The target was a tyrosine-type recombinase/integrase from Iocasia fonsfrigidae.

Target sequence: MFCVNKKLGLRYYSLNEIKKVIQITQNLKHKTILVFIYSSGLRVSEVVKIKMNHIDIERKMLRVPQGKGKKDRYTILSDTALLYLRAYRSKYKIYEWLFPGRGEKHLSVRSVQKIFKKAVSKGI

Starting nanobody, numbered sequentially: QVQLQESGGGLVQAGGSLRLSCAASGSSGSFDSMGWYRQAPGKQREFVAISVARLTAYAGSVKGRFTISRDNAKNTVYLQMNSLEPEDTAVYYCNVWRGWTEYWGQGTQVTVSA

Co-folded model of the target and the binder:
Amino acid sequence: MFCVNKKLGLRYYSLNEIKKVIQITQNLKHKTILVFIYSSGLRVSEVVKIKMNHIDIERKMLRVPQGKGKKDRYTILSDTALLYLRAYRSKYKIYEWLFPGRGEKHLSVRSVQKIFKKAVSKGI
Amino acid sequence: QVQLQESGGGLVQAGGSLRLSCAASGSSGSFDSMGWYRQAPGKQREFVAISVARLTAYAGSVKGRFTISRDNAKNTVYLQMNSLEPEDTAVYYCNVWRGWTEYWGQGTQVTVSA
Repeated sequence: MFCVNKKLGLRYYSLNEIKKVIQITQNLKHKTILVFIYSSGLRVSEVVKIKMNHIDIERKMLRVPQGKGKKDRYTILSDTALLYLRAYRSKYKIYEWLFPGRGEKHLSVRSVQKIFKKAVSKGI
Repeated sequence: QVQLQESGGGLVQAGGSLRLSCAASGSSGSFDSMGWYRQAPGKQREFVAISVARLTAYAGSVKGRFTISRDNAKNTVYLQMNSLEPEDTAVYYCNVWRGWTEYWGQGTQVTVSA
């Protein structure tokens, strides 16, 4: 079951409905974020904190740091996620944060919530 | 030393078709990703199509008109472009990946006249 922040409401949508939201999203950065959340089972708070060195291309794995004193969890980097990662990386300059926000910071949870709400209003 | 050679560009009237090819040489290894991007004058380079494993994806503006395919034995990727529109006029670039290494072709001009 896909688990997302309650404010986004993603836990109330079927997998097919979420796929439709992804399909109608035109912005490549936004689509890549949604694909990572959906296909890798990430929380919104986790996706915004992905760093480039968390991605193991050869093993198709994503390391998700769990916080101070906790063991990291690992999830699969699906072929769909890899596909969009490739397209995204070819278009955008990426340094530390896979999904950068303002300045040297990562993208905010609020920004991701806005991306999802906009896509839902267009396709559901 | 990976080298990409694009071909198949040219001038075509609106509604016409072109088939782009891009052959990768200088490596015995396979690529996990092959794709196409385009750049119109004064605009940013934009995604067109990509092939990863058995999956493909297209930009919304070309979906249904363009088809990406690849021949892994020849390390070659193709873009079949049908129902061309003047808005498709651009330099088309081939892009391939292996691991974290990205390679770009020099580009081929596609011009679609009204």

All structures and changes in binding were computed, not measured.

## Mutant 1

Following threonine 56 to alanine in CDR2 and threonine 101 to aspartate in CDR3, the complex showed greatly improved predicted binding. Direct contacts didn't explain it: position 56 still only grazed target Leu83, and 101 still had no steady partner. Elsewhere, binder Ser33 gained a hydrogen bond to target Arg86, while binder Trp97 and Glu102 lost theirs to target Ser90. This became the current lead.

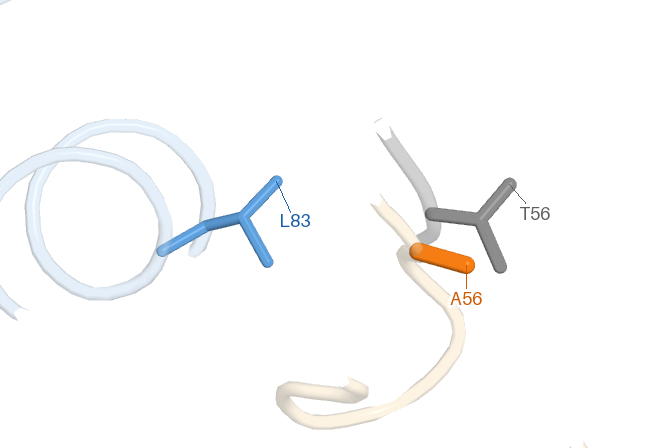
Threonine 56 to alanine beside target Leu83, with the old side chain gray, the new one orange and target residues blue. In every panel, a dashed line is a polar contact in that particular model; only those that persist from model to model count as bonds in the text.

## Mutant 2

In the model, leucine 55 to tryptophan with glycine 99 to aspartate appeared to compromise binding severely. Binder Leu55 had rested against target Asp79 and Thr80, and binder Gly99 had made a backbone hydrogen bond to target Arg86. No reliable pose emerged, so crowding by the indole was only a guess.

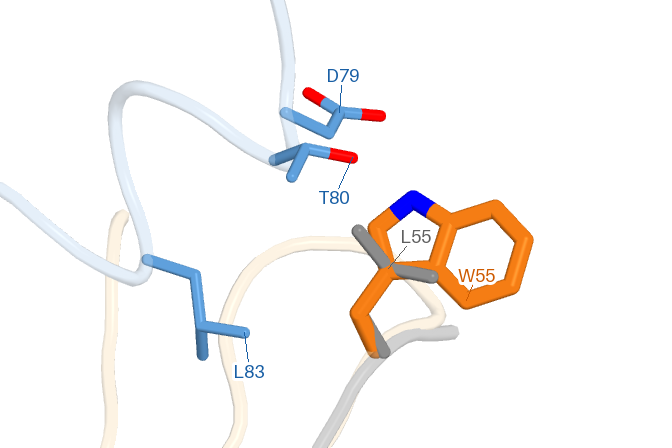
Leucine 55 to tryptophan, overlaid on the earlier pose, with target Asp79, Thr80 and Leu83.

## Mutant 3

The CDR3 variant with glycine 99 to tyrosine and tryptophan 100 to serine was predicted to bind far less avidly than the current lead. Tryptophan had covered target Met52, Ile55, Ile57 and Arg89; serine held none of them, and the pose shifted. Tyrosine kept the backbone bond and reached target Glu58, probably poor compensation for uncovering a hydrophobic patch.

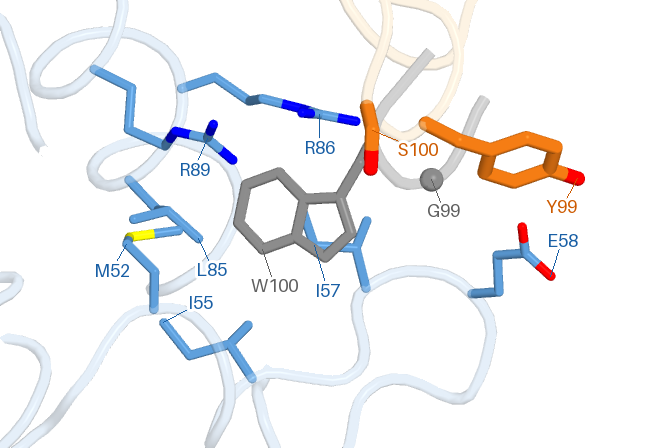
Glycine 99 to tyrosine and tryptophan 100 to serine, with target Met52, Ile55, Ile57 and Glu58.

## Mutant 4

With aspartate 32 to asparagine and serine 33 to tryptophan in CDR1, the modelled grip was looser than before. Both new residues reached target Ile57, but the salt bridge from position 32 to target Arg86 disappeared, as did binder Ile50's contact with target Leu83. Those losses may have outweighed the added packing.

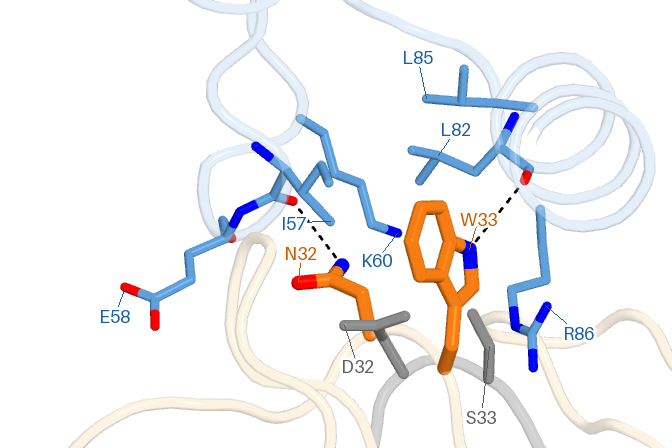
Aspartate 32 to asparagine and serine 33 to tryptophan, with target Ile57, Leu85 and Arg86.

## Mutant 5

After valine 52 to isoleucine and leucine 55 to glycine, predicted binding was badly impaired. The original CDR2 pair had covered target Asp79, Thr80, Leu82 and Leu83. The mutant couldn't be placed with confidence, perhaps because glycine removed packing surface and loosened the loop.

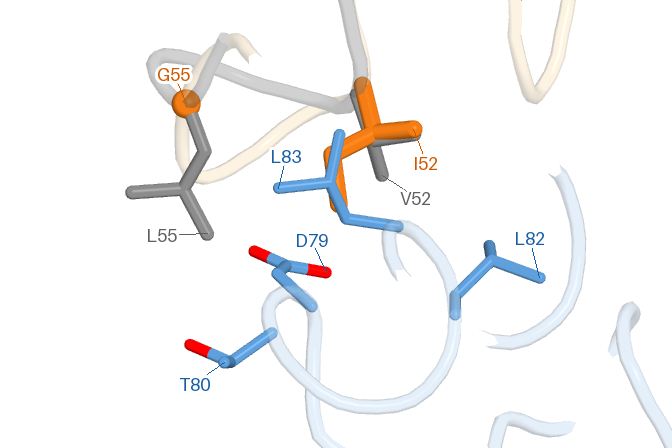
Valine 52 to isoleucine and leucine 55 to glycine, overlaid on the earlier pose, with target Asp79, Thr80, Leu82 and Leu83.

## Mutant 6

By the calculation, alanine 53 to isoleucine with leucine 55 to tyrosine appeared to weaken binding. Both positions left target Asp79 as the nanobody docked differently, with isoleucine meeting target Gln26 and tyrosine meeting target Leu28 and Lys91. The larger pair may not have fitted the original site.

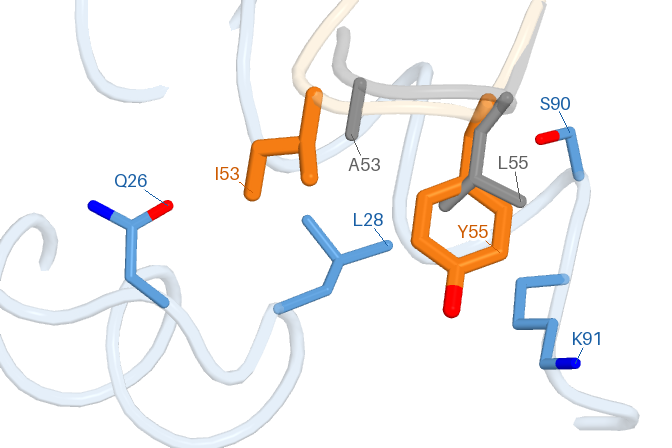
Alanine 53 to isoleucine and leucine 55 to tyrosine near target Gln26, Leu28 and Lys91, with the old binder overlaid on the new pose.

## Mutant 7

The variant with isoleucine 50 to threonine and alanine 56 to tyrosine was expected to bind much less avidly than the current lead. Binder Ile50 had leaned on target Leu83 and Arg86, packing that a smaller, polar threonine would plausibly weaken. With no dependable pose, tyrosine's bulk was also a suspect.

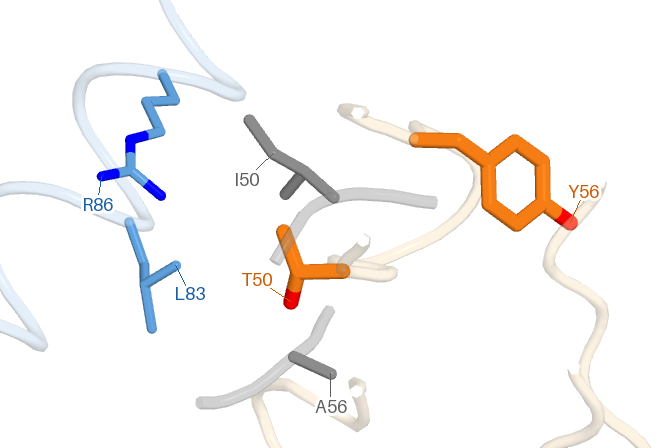
Isoleucine 50 to threonine and alanine 56 to tyrosine, with target Leu83 and Arg86.

## Mutant 8

With isoleucine 50 to valine and alanine 56 to leucine, the computed grip was far looser. Both positions left target Leu83 in a different pose, where valine only brushed target Lys20, Gln23 and Ile24, and leucine made a backbone hydrogen bond to that lysine. Staying hydrophobic apparently wasn't enough.

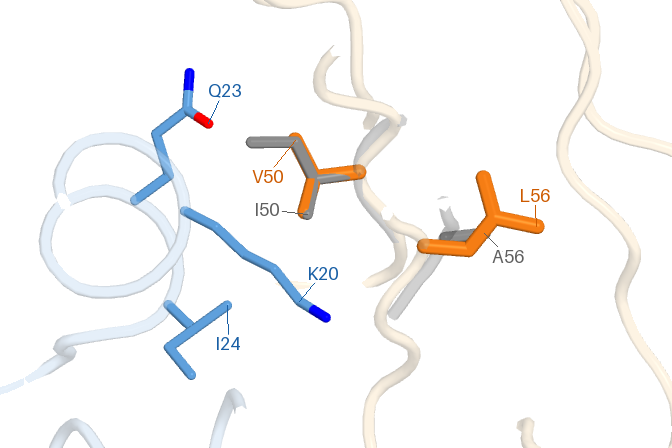
Isoleucine 50 to valine and alanine 56 to leucine near target Lys20, Gln23 and Ile24, with the old binder overlaid on the new pose.

## Mutant 9

Following serine 33 to leucine and leucine 55 to phenylalanine, the complex showed sharply impaired predicted binding. Leucine couldn't replace serine's side-chain hydrogen bonding to target Arg86. In the altered pose it lay against target Leu83 and Tyr84, while phenylalanine sat on target Leu28 and Lys91, like mutant 6's tyrosine.

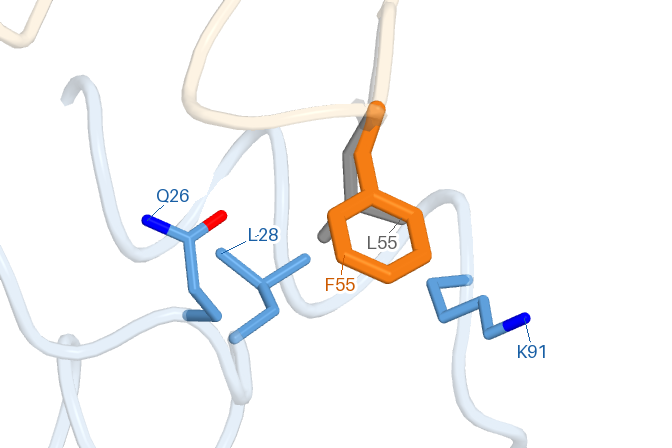
Leucine 55 to phenylalanine near target Gln26, Leu28 and Lys91, with the old binder overlaid on the new pose.

## Mutant 10

In the prediction, serine 33 to tryptophan with leucine 55 to tyrosine appeared to compromise binding heavily. Aromatics replaced both a small partner of target Arg86 and the aliphatic contact with target Asp79 and Thr80. No trustworthy pose remained, possibly because of the combined bulk.

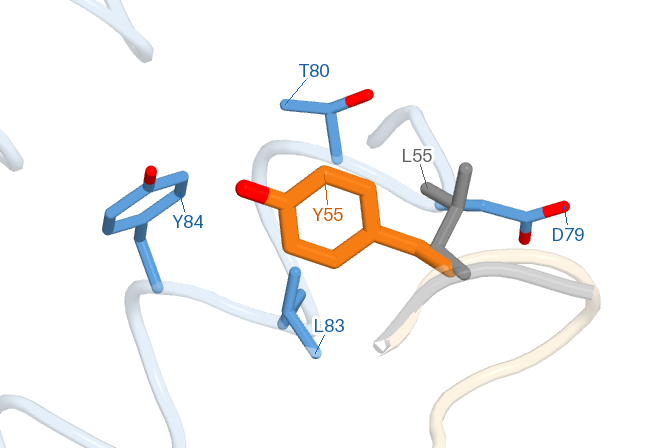
Leucine 55 to tyrosine, overlaid on the earlier pose, with target Asp79, Thr80, Leu83 and Tyr84.

## Mutant 11

The variant with leucine 55 to tyrosine and glycine 99 to aspartate was predicted to bind far less avidly than the current lead. As in mutant 2, its placement was uncertain. Either the ring fitted poorly beside target Asp79 and Thr80, or aspartate disturbed CDR3 near target Arg86, or perhaps both; these remained guesses.

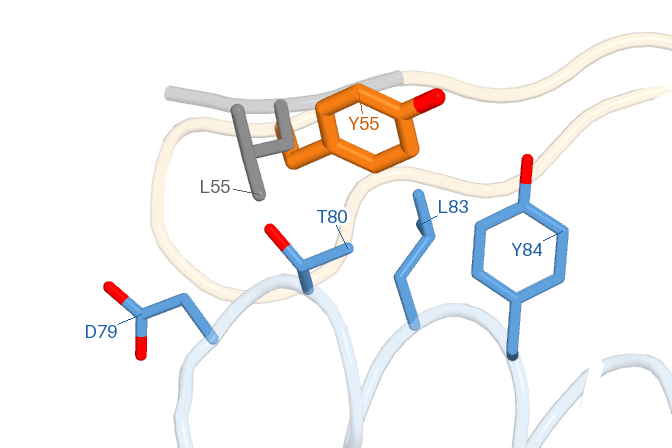
Leucine 55 to tyrosine beside target Asp79, Thr80, Leu83 and Tyr84, superimposed on the earlier pose.

## Mutant 12

With aspartate 32 to tyrosine and valine 52 to phenylalanine, the modelled grip was much looser. No convincing pose was found. Tyrosine removed the charge that had paired with target Arg86, and phenylalanine may have overfilled valine's space against target Asp79, Leu82 and Leu83.

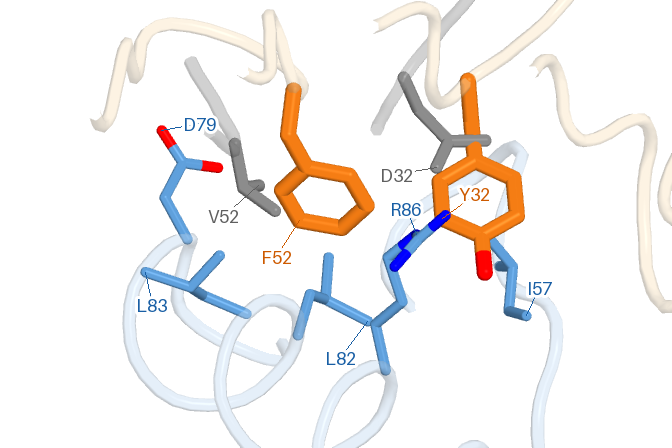
Aspartate 32 to tyrosine and valine 52 to phenylalanine, with target Asp79, Leu82, Leu83 and Arg86.

## Mutant 13

After leucine 55 to isoleucine and tryptophan 97 to glutamate, the complex showed improved predicted binding. Isoleucine kept target Asp79 and Thr80 and added Leu83. Where tryptophan had merely lain against target Arg86 and Arg89, glutamate formed salt bridges with both and hydrogen-bonded to target Ser90. Binder Phe47 and Ile50 also picked up target Ala87, although binder Ser33 lost its hydrogen bond. Shape and charge may both have helped, and the two edits joined mutant 1's in the current lead.

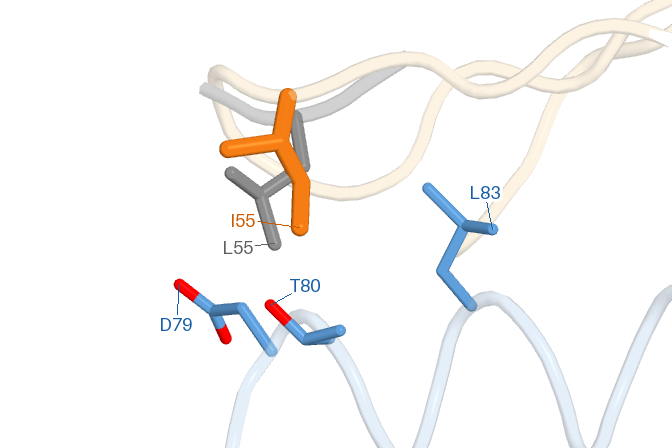
Leucine 55 to isoleucine, with target Asp79, Thr80 and Leu83.

## Mutant 14

In the model, asparagine 95 to glutamine with glutamate 97 to glutamine appeared to boost binding. The longer binder Gln95 hydrogen-bonded to target Ser90, which asparagine had scarcely reached. Binder Gln97 gave up both salt bridges but hydrogen-bonded to target Arg86, including its backbone, and to Ser90. Binder Glu102 took over the pairing with target Arg89, which may have made a charge at 97 dispensable. This became the current lead.

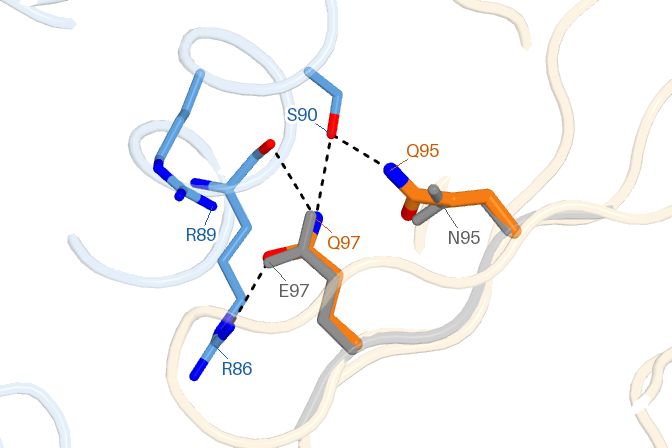
Asparagine 95 to glutamine and glutamate 97 to glutamine, with target Arg86, Arg89 and Ser90.

## Mutant 15

The variant with serine 33 to leucine and alanine 56 to glycine was expected to bind less avidly than the current lead. Both original residues had made only glancing contact, yet the pose changed. Leucine settled on target Leu83 and Tyr84, as in mutant 9, suggesting that it favored a competing arrangement.

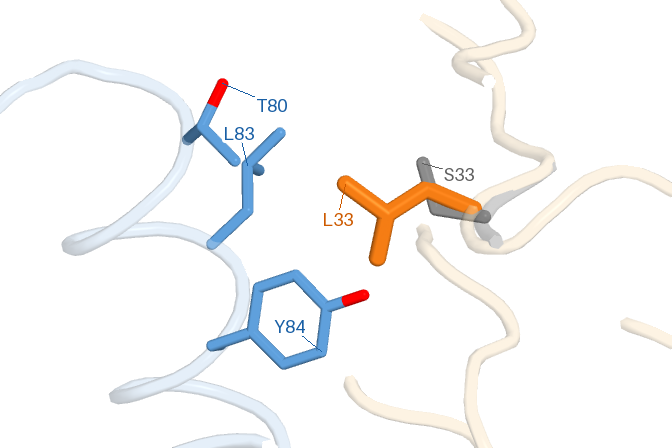
Serine 33 to leucine near target Thr80, Leu83 and Tyr84, with the old binder overlaid on the new pose.

## Mutant 16

With alanine 53 to histidine and glutamate 102 to glutamine, the predicted grip was about as tight as before. Histidine kept alanine's contact with target Asp79. Glutamine lost the salt bridge to target Arg89 and the hydrogen bond to target Ser90, but framework Tyr37 bonded to that serine, possibly compensating. Neither edit was kept.

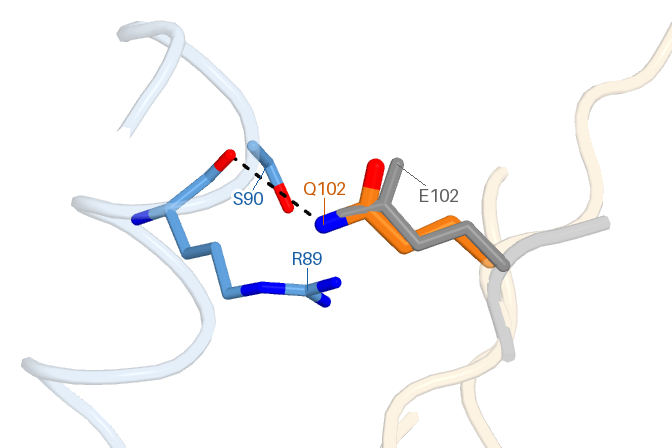
Glutamate 102 to glutamine, with target Arg89 and Ser90.

## Mutant 17

Following glycine 99 to serine and glutamate 102 to aspartate, computed binding was essentially unchanged. Serine retained the backbone bond to target Arg86 and added a hydrogen bond to target Glu58. The shorter aspartate held target Arg89 but released target Ser90, which again bonded to binder Tyr37. Gains and losses seemed to cancel, and the current lead stayed.

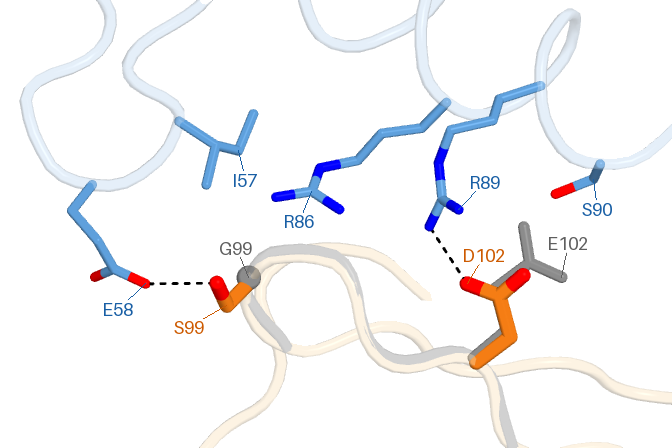
Glycine 99 to serine and glutamate 102 to aspartate, with target Glu58, Arg86, Arg89 and Ser90.

## What the predictions favored

The best design was mutant 14, predicted to bind far better than the start. It carried Ile55, Ala56, Gln95, Gln97 and Asp101.

Final sequence: QVQLQESGGGLVQAGGSLRLSCAASGSSGSFDSMGWYRQAPGKQREFVAISVARIAAYAGSVKGRFTISRDNAKNTVYLQMNSLEPEDTAVYYCQVQRGWDEYWGQGTQVTVSA

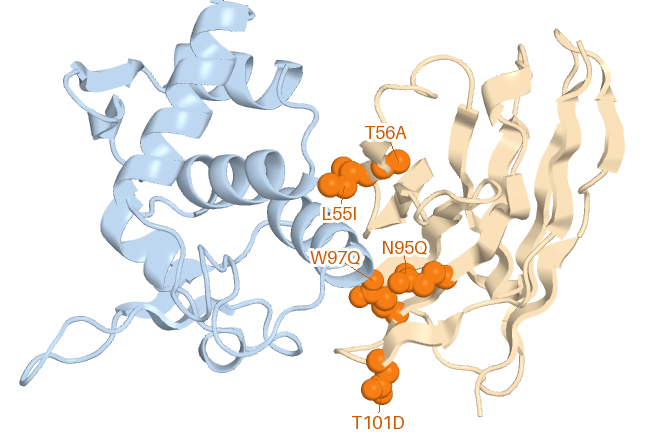
The final complex, with the target pale blue, the binder pale orange and side chains that differ from the start as orange spheres.

The predictions favored compact aliphatic CDR2 residues (Ile50, Val52, Ile55 and Ala57) around target Leu83, and the large binder Trp100 over target Met52, Ile55, Ile57 and Leu85. Target Arg86, Arg89 and Ser90 were best served by polar partners: an acid at binder position 32, glutamines at 95 and 97, and the backbone at 99. Binder Glu102 contributed contacts but seemed replaceable.

Because edits came in pairs, individual blame remained an inference. The predictions disfavored designs with aromatics or glycine at binder position 55, bulky hydrophobics at 33, smaller residues at 50, larger ones at 52, departures from Ala56, or the loss of Asp32 or Trp100.